# Minibinder variants against DUF4031 domain-containing protein

Target, DUF4031 domain-containing protein: MTVYIDPPNWPGHGRMWSHLVSDVSYDELHAFAEESGVPRRAFERDHYDIPSHRYADLVAAGAVEVGSREVVRLLHAAGLRRRKGGGRGQGQEAASSSSSPRRL

Starting binder and first template: SAREARENRQMRMLQRMLARAADGGPKAIRRLRKQFRALKSMASPEMAWLLDVLFDDILRRHAFRFDPGFWRNYANQ

All structures and binding changes here are computed rather than measured, and reflect how a model judges each variant's interface.

## Aspartate in place of Asn8, methionine in place of Leu18, glutamine in place of His62

In binder helix 1, Asn8 touches target Arg69, and Leu18 rests on target Trp10 and Pro11. Binder His62, in helix 3, has no steady partner. The model suggests that these edits leave affinity about where it was, so the template stays.

Asp8 forms a salt bridge with target Arg69, and Met18 keeps leucine's partners. The charge pair may be too exposed to add much.

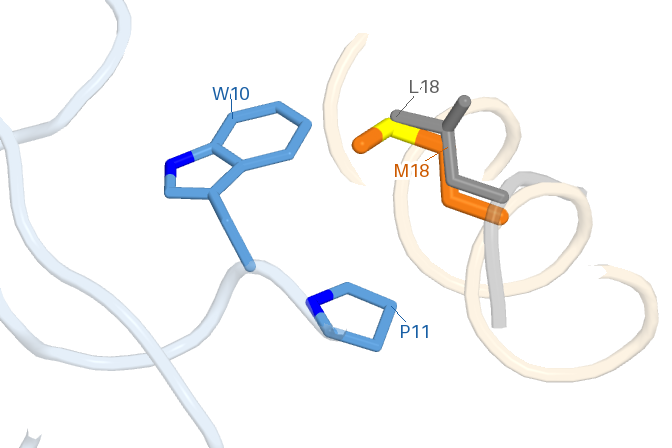
Methionine (orange) in place of Leu18 (gray), with target Trp10 and Pro11 (blue). The close-ups each come from a single predicted structure, whose polar contacts are dashed; only those that persist from model to model count as bonds in the text.

## Phenylalanine in place of Ile58, arginine in place of Phe64

Ile58, in helix 3, touches target Trp10, while Phe64, in the binder's following loop, has no steady contact. The binder bearing both edits is predicted to far outperform the template, and replaces it.

Phe58 lies against target Pro11, and Arg64 forms salt bridges with target Glu44 and Asp49. Aromatic rings stack well on proline and arginine complements an acidic patch, so either edit could contribute.

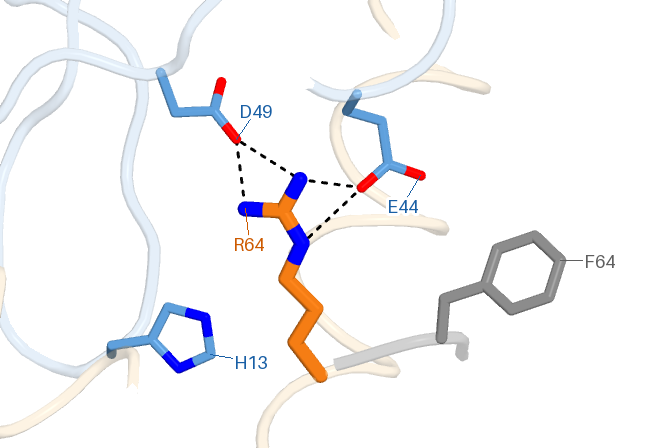
Arginine in place of Phe64, with target His13, Glu44 and Asp49, the old binder laid onto the new pose.

## Aspartate in place of Glu4, tyrosine in place of Leu50, asparagine in place of Arg61

Glu4, in helix 1, grazes target Arg69. In helix 3, Leu50 touches target Arg69 and Val72, and Arg61 engages target Gly12, His13, Trp17, His19 and Asp49. Where these edits are made, predicted affinity slips, and the template stays.

Asp4 pairs with target Arg69 and Tyr50 meets target Val72 and Arg73, but Asn61 only brushes target His13 and Asp49. Short, neutral asparagine probably cannot replace arginine's hydrogen bonds and salt bridge.

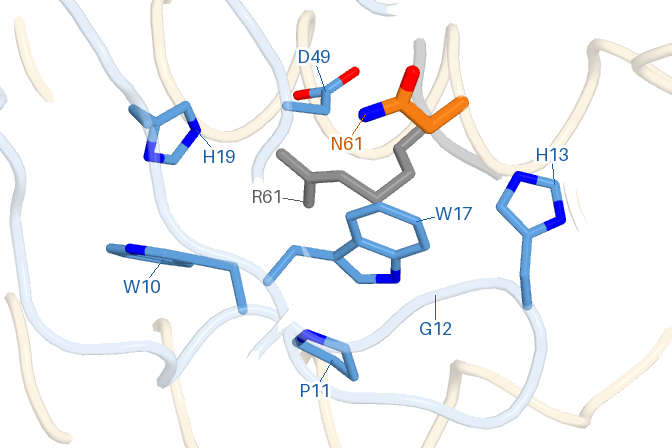
Asparagine in place of Arg61, with target His13, Trp17, His19 and Asp49.

## Tyrosine in place of Gln15, glutamate in place of Asp57, tyrosine in place of Phe70

Gln15 (helix 1) touches target Trp10, Asp57 (helix 3) hydrogen-bonds to target His19, and Phe70 (helix 4) covers target Pro39, Arg41 and Ala42. The model suggests that the edits leave affinity higher than before, and this variant becomes the template.

Tyr15 spans target Asn9 and Trp10. Glu57 gains a salt bridge to target Arg45 and a hydrogen bond to target His47, while Tyr70 keeps only target Arg41. Broader aromatic contact and longer polar reach may both help.

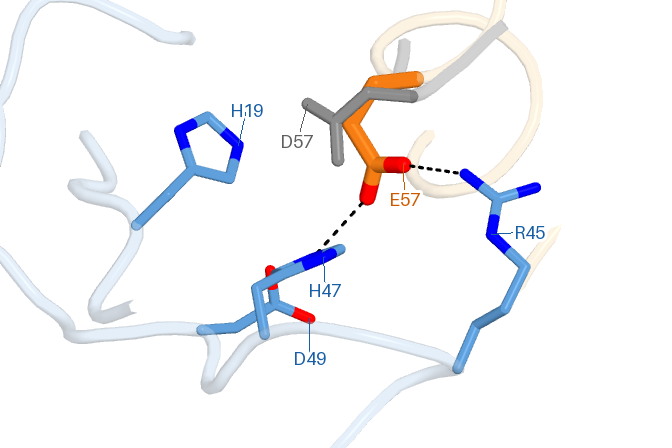
Glutamate in place of Asp57, with target His19, Arg45, His47 and Asp49.

## Glutamine in place of Tyr15, alanine in place of Leu18, aspartate in place of Glu46

Tyr15 and Leu18 together cover target Asn9, Trp10 and Pro11, and Glu46, in helix 3, pairs with target Arg73. The binder bearing these edits is predicted to underperform the template and is set aside.

Gln15 retains only target Trp10, Ala18 retains only target Pro11, and Asp46 loses the salt bridge. Each side chain is smaller, so lost reach is a plausible cause.

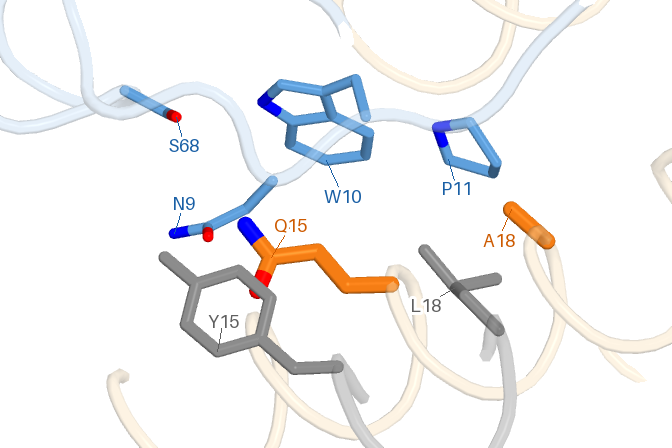
Glutamine in place of Tyr15 and alanine in place of Leu18, with target Asn9, Trp10 and Pro11.

## Glutamine in place of Leu54, aspartate in place of Glu57, phenylalanine in place of Tyr70

Leu54, in helix 3, sits among target Trp10, Ser68 and Val72. Glu57 reaches target His19, Arg45 and His47, and Tyr70 touches target Arg41. Where these edits are made, computed affinity falls sharply, and the template stays.

Gln54 still meets target Trp10 and Val72, Asp57 bonds only to target His19, and Phe70 regains target Pro39 and Ala42. A polar amide against nonpolar side chains is a likely cost, though the other edits may share it.

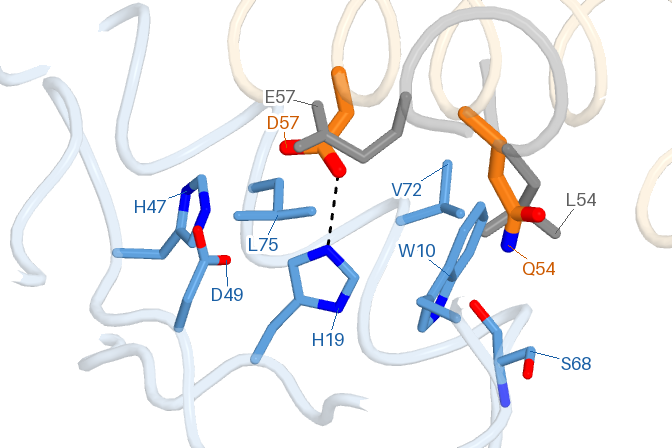
Aspartate in place of Glu57 and glutamine in place of Leu54, with target Trp10, His19, His47 and Val72.

## Arginine in place of Val53 and of Leu54, methionine in place of Gln77

Val53 touches target Val72, and Leu54 occupies the pocket beside target Trp10. The binder's terminal Gln77 has no steady partner. The model suggests that the edits leave affinity far lower, and none is kept.

The binder cannot be placed reliably, so its new contacts are unknown. Adjacent arginines probably suit this largely nonpolar patch poorly.

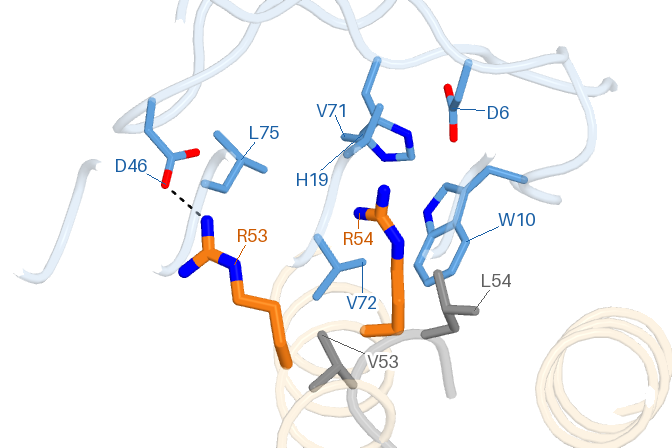
Arginine in place of Leu54 and of Val53, with target Trp10, His19 and Val72.

## Isoleucine in place of Leu50, phenylalanine in place of Tyr70

Leu50 lies along target Arg69, Val72 and Arg73, and Tyr70 rests on target Arg41. The binder bearing both edits is expected to underperform the template, which stays.

Ile50 keeps the same partners and Phe70 adds target Pro39 and Ala42, although binder Arg61 loses its packing against target His19. The contacts do not clearly explain the decline.

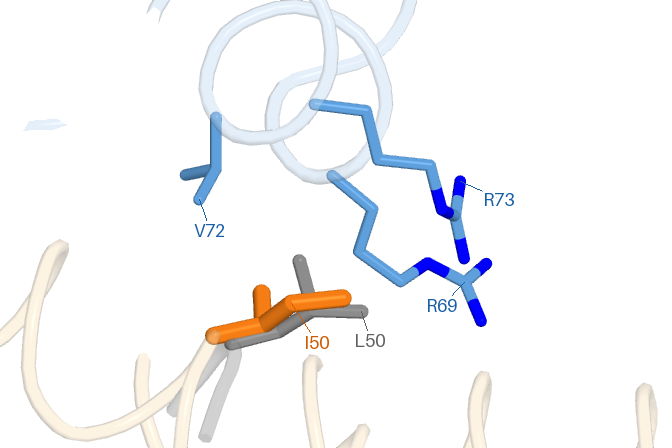
Isoleucine in place of Leu50, with target Arg69, Val72 and Arg73.

## Isoleucine in place of Leu50, tyrosine in place of Leu54, aspartate in place of Glu57

Leu50 touches target Arg69, Val72 and Arg73; Leu54 meets target Trp10, Ser68 and Val72; and Glu57 reaches target His19, Arg45 and His47. Where these edits are made, predicted affinity climbs, and all three enter the template.

Tyr54 keeps leucine's partners, adds target His19 and hydrogen-bonds to the backbone of target Ser68. Ile50 releases target Arg73, and Asp57 bonds to target His19. Those two edits also appear in variants predicted to be weaker, which points to tyrosine filling the pocket better, though no variant isolates it.

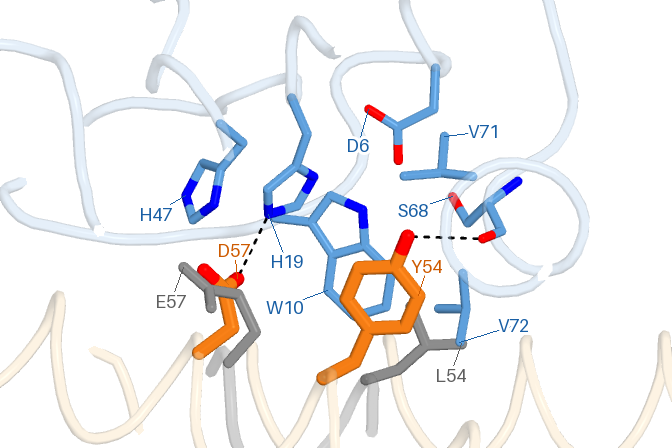
Tyrosine in place of Leu54 and aspartate in place of Glu57, with target Trp10, His19, Ser68 and Val72.

## Isoleucine in place of Phe58, threonine in place of His62, leucine in place of Arg64

Phe58 rests on target Pro11, His62 grazes target His13, and Arg64 pairs with target Asp49. The model suggests that the edits leave affinity much lower, so they are dropped.

Ile58 merely brushes target Trp10, Thr62 has no steady partner, and Leu64 only skims target Glu44. This mirrors the earlier gain at positions 58 and 64, suggesting that the ring, the positive charge or both matter.

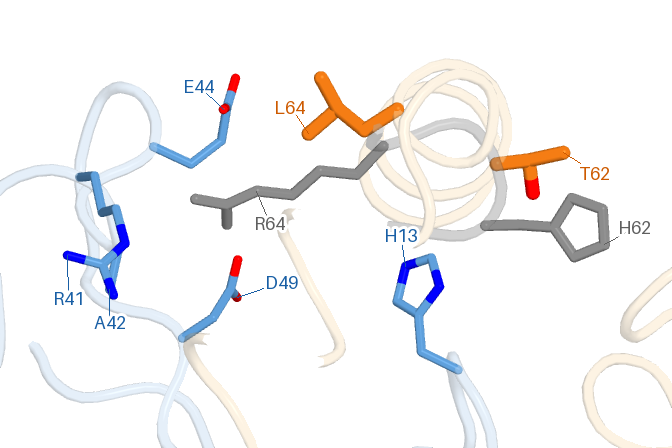
Leucine in place of Arg64 and threonine in place of His62, with target His13, Glu44 and Asp49.

## Glutamate in place of Tyr15, arginine in place of Asp57, glutamine in place of His62

Tyr15 hydrogen-bonds to target Asn9 and covers target Trp10, Asp57 bonds to target His19, and His62 grazes target His13. The binder bearing these edits is predicted to fall far short of the template, which stays.

No dependable pose emerges. Losing the ring at 15 or crowding target His19 with arginine could be responsible; Gln62 is less suspect, having appeared in a neutral variant.

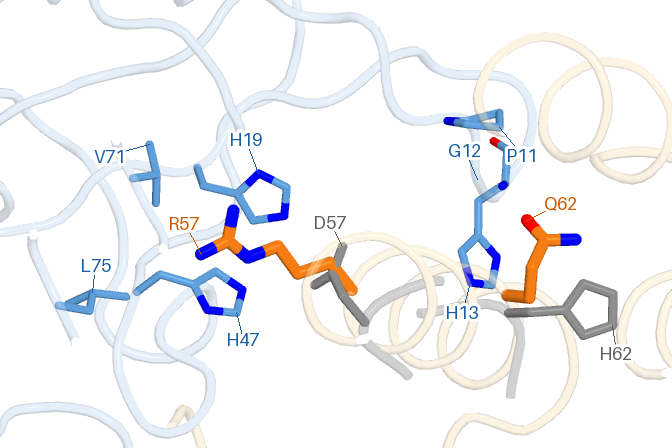
Arginine in place of Asp57 and glutamine in place of His62, laid onto the earlier pose, with target His13, His19 and His47.

## Asparagine in place of Trp49, arginine in place of Phe58

Trp49, in helix 3, lies against target Val72 and His76, and Phe58 against target Pro11. Where these edits are made, modelled affinity drops steeply, and neither is kept.

The binder's position is too uncertain to assign contacts. Both edits exchange an aromatic ring for a polar group, presumably stripping nonpolar contact from helix 3.

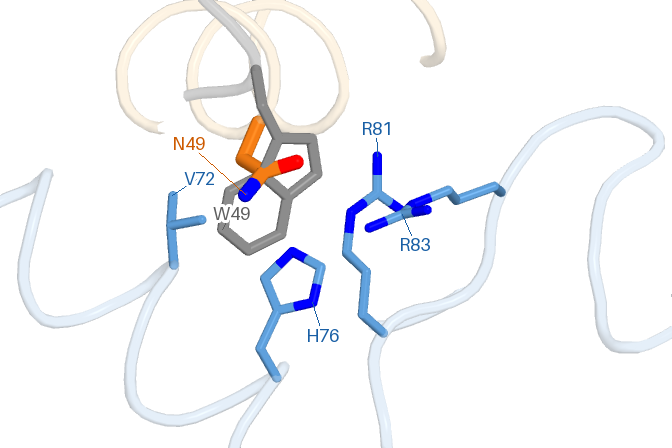
Asparagine in place of Trp49, with target Val72 and His76.

## Glutamate in place of Tyr15, glutamine in place of Tyr54, leucine in place of Ala75

Both tyrosines touch target Trp10, and the backbone of Ala75, in helix 4, hydrogen-bonds to target Arg15. The model suggests that the edits leave affinity far below that of the template, which stays.

The complex has no trustworthy arrangement. Removing both rings around target Trp10 is a likely cause, with leucine's share unknown.

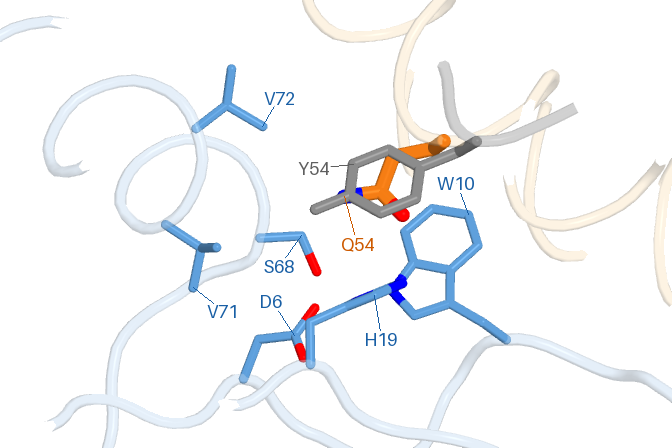
Glutamine in place of Tyr54, with target Trp10, His19, Ser68 and Val72.

## Methionine in place of Leu18, arginine in place of Ala19, lysine in place of Tyr54

Leu18 covers target Trp10 and Pro11, its neighbour Ala19 grazes that proline, and Tyr54 fills the pocket by target Ser68. The binder bearing these edits is predicted to underperform the template by a wide margin and is set aside.

The pose changes: Met18 and Arg19 have no steady partners, while Lys54 pairs with target Glu44 and bonds to the backbone of target Arg41 and Phe43. The added charges may disfavor the original fit.

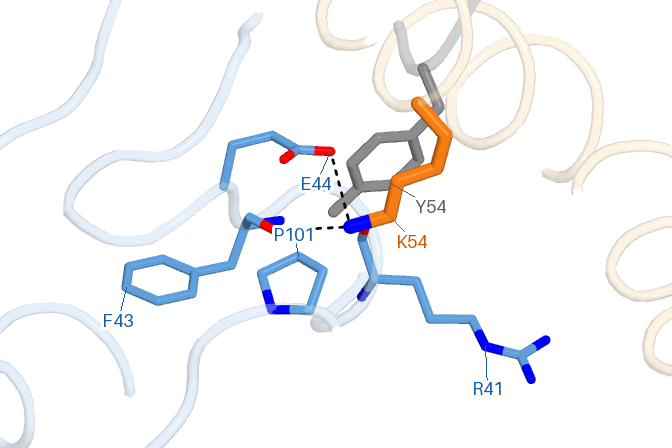
Lysine in place of Tyr54, with target Arg41, Phe43 and Glu44, the old binder laid onto the new pose.

## Alanine in place of Val53, proline in place of Asp57

Val53 touches target Val72 and Arg81, and Asp57 hydrogen-bonds to target His19. Where these edits are made, expected affinity plunges, and the template stays.

The model cannot settle on a placement. Proline lacks a backbone amide hydrogen and probably distorts helix 3, while alanine offers less nonpolar surface than valine.

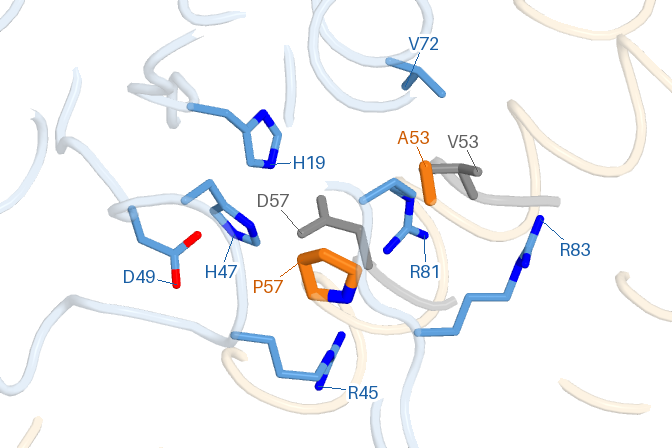
Proline in place of Asp57 and alanine in place of Val53, with target His19, Val72 and Arg81.

## Alanine in place of Glu4, glutamate in place of Ile50, arginine in place of Asp57

Glu4 grazes target Arg69, Ile50 touches target Arg69 and Val72, and Asp57 bonds to target His19. The model suggests that the edits leave affinity much lower, and none is carried forward.

As in the other Arg57 variant, the pose is unreliable. Arginine may fit poorly there, though Glu50 could also put an unwelcome charge against target Val72.

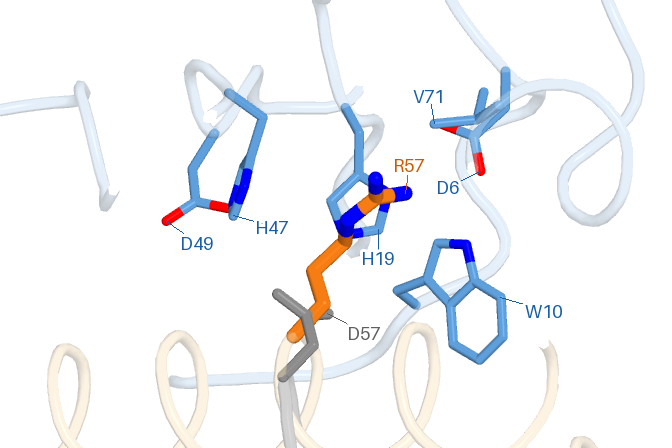
Arginine in place of Asp57, laid onto the earlier pose, with target His19, His47 and Asp49.

## Tryptophan in place of Asp52, isoleucine in place of Tyr54

Asp52, in helix 3, has no steady partner, whereas Tyr54 meets target Trp10, His19, Ser68 and Val72. The binder bearing both edits is predicted to trail far behind the template, which stays.

Trp52 finds no partner either, and Ile54 keeps only target Trp10. Nonpolar character alone seems insufficient to replace tyrosine's reach and hydrogen bond, although Trp52 could act indirectly.

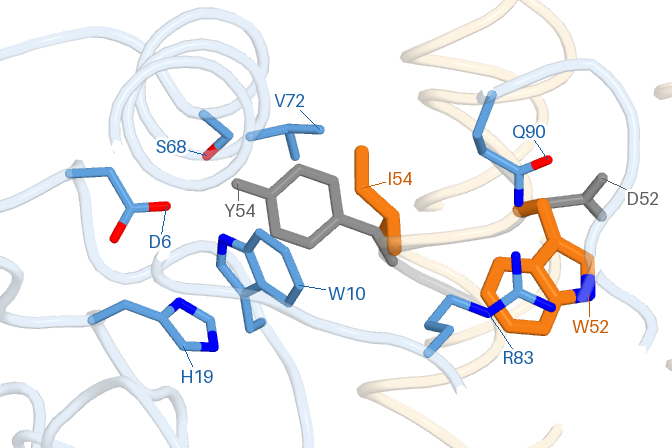
Isoleucine in place of Tyr54 and tryptophan in place of Asp52, with target Trp10, His19, Ser68 and Val72.

## Glutamine in place of Tyr15, methionine in place of Leu18, lysine in place of Tyr54

All three old residues touch target Trp10, and the tyrosines hydrogen-bond to target Asn9 and Ser68, respectively. Where these edits are made, computed affinity falls heavily, and they are dropped.

Gln15 loses target Asn9, while Met18 keeps leucine's partners. Lys54 stays in the pocket, pairing with target Asp6 and bonding to target His19, but loses target Val72. Its salt bridge probably does not repay burying a charge and giving up the rings.

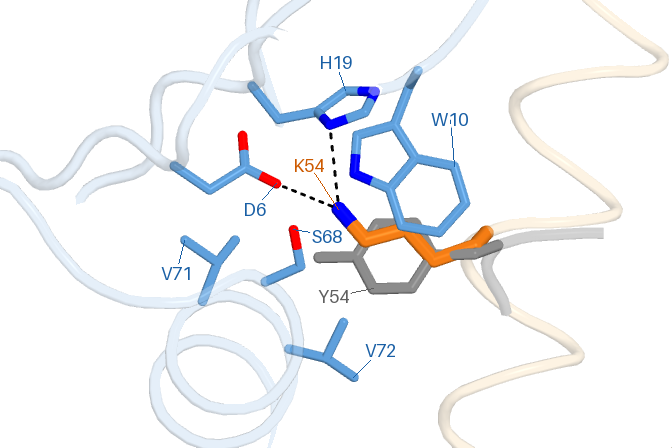
Lysine in place of Tyr54, with target Asp6, Trp10, His19 and Ser68.

## Phenylalanine in place of Arg3, tyrosine in place of Phe58, lysine in place of Arg64

Arg3, in helix 1, sits near the like charge of target Arg73. Phe58 touches target Pro11, and Arg64 pairs with target Asp49. The model suggests that the edits leave affinity lower than before, so the template stays.

Phe3 has no steady partner, Tyr58 keeps target Pro11, and Lys64 pairs with target Glu44 and Asp49 while its backbone bonds to target His13. Binder Ala22 loses target Pro11, but otherwise the contacts offer little explanation.

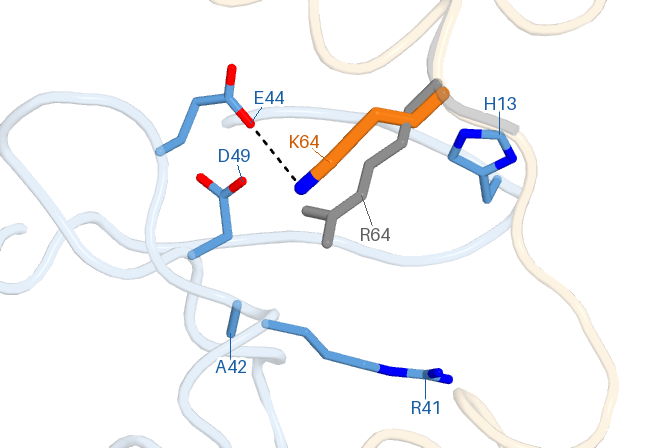
Lysine in place of Arg64, with target His13, Glu44 and Asp49.

## The resulting design and what this target wants

Best design overall: SAREARENRQMRMLYRMLARAADGGPKAIRRLRKQFRALKSMASPEMAWILDVYFDDFLRRHARRFDPGYWRNYANQ

It differs from the start by carrying Tyr15, Ile50, Tyr54, Phe58, Arg64 and Tyr70. Its interface is modelled with confidence, and its predicted binding is far stronger than the starting binder's.

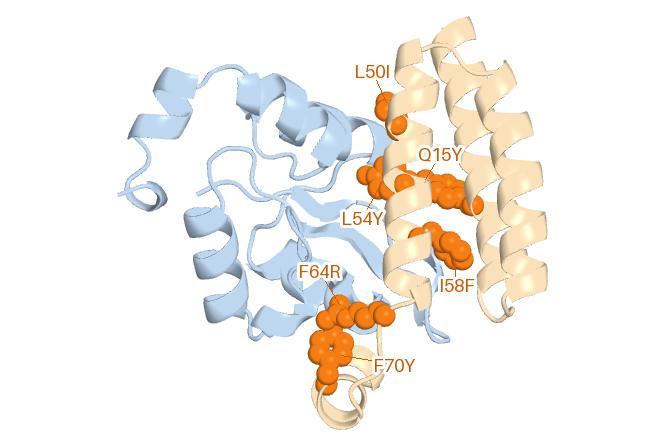
The final complex, with the target pale blue, the binder pale orange and side chains that differ from the start as orange spheres.

The predictions favor an aromatic and nonpolar core around target Trp10 and Pro11, supplied by binder Tyr15, Leu18, Tyr54 and Phe58. Because edits come in groups, each preference is an inference. The best supported is tyrosine at 54, which combines a ring with a hydrogen bond to the backbone of target Ser68: every variant replacing it is predicted to be far weaker. Nonpolar side chains at binder positions 49, 50 and 53 appear to suit target Val72.

Around that core, the predictions favor arginine at binder positions 61 and 64, facing target Asp49, and aspartate or glutamate at 57, beside target His19. More tentatively, they favor tyrosine over phenylalanine at 70, against target Arg41. They disfavor charges or amides at 54, arginine or proline at 57, and smaller or charged replacements for the interface rings, even where a new salt bridge forms.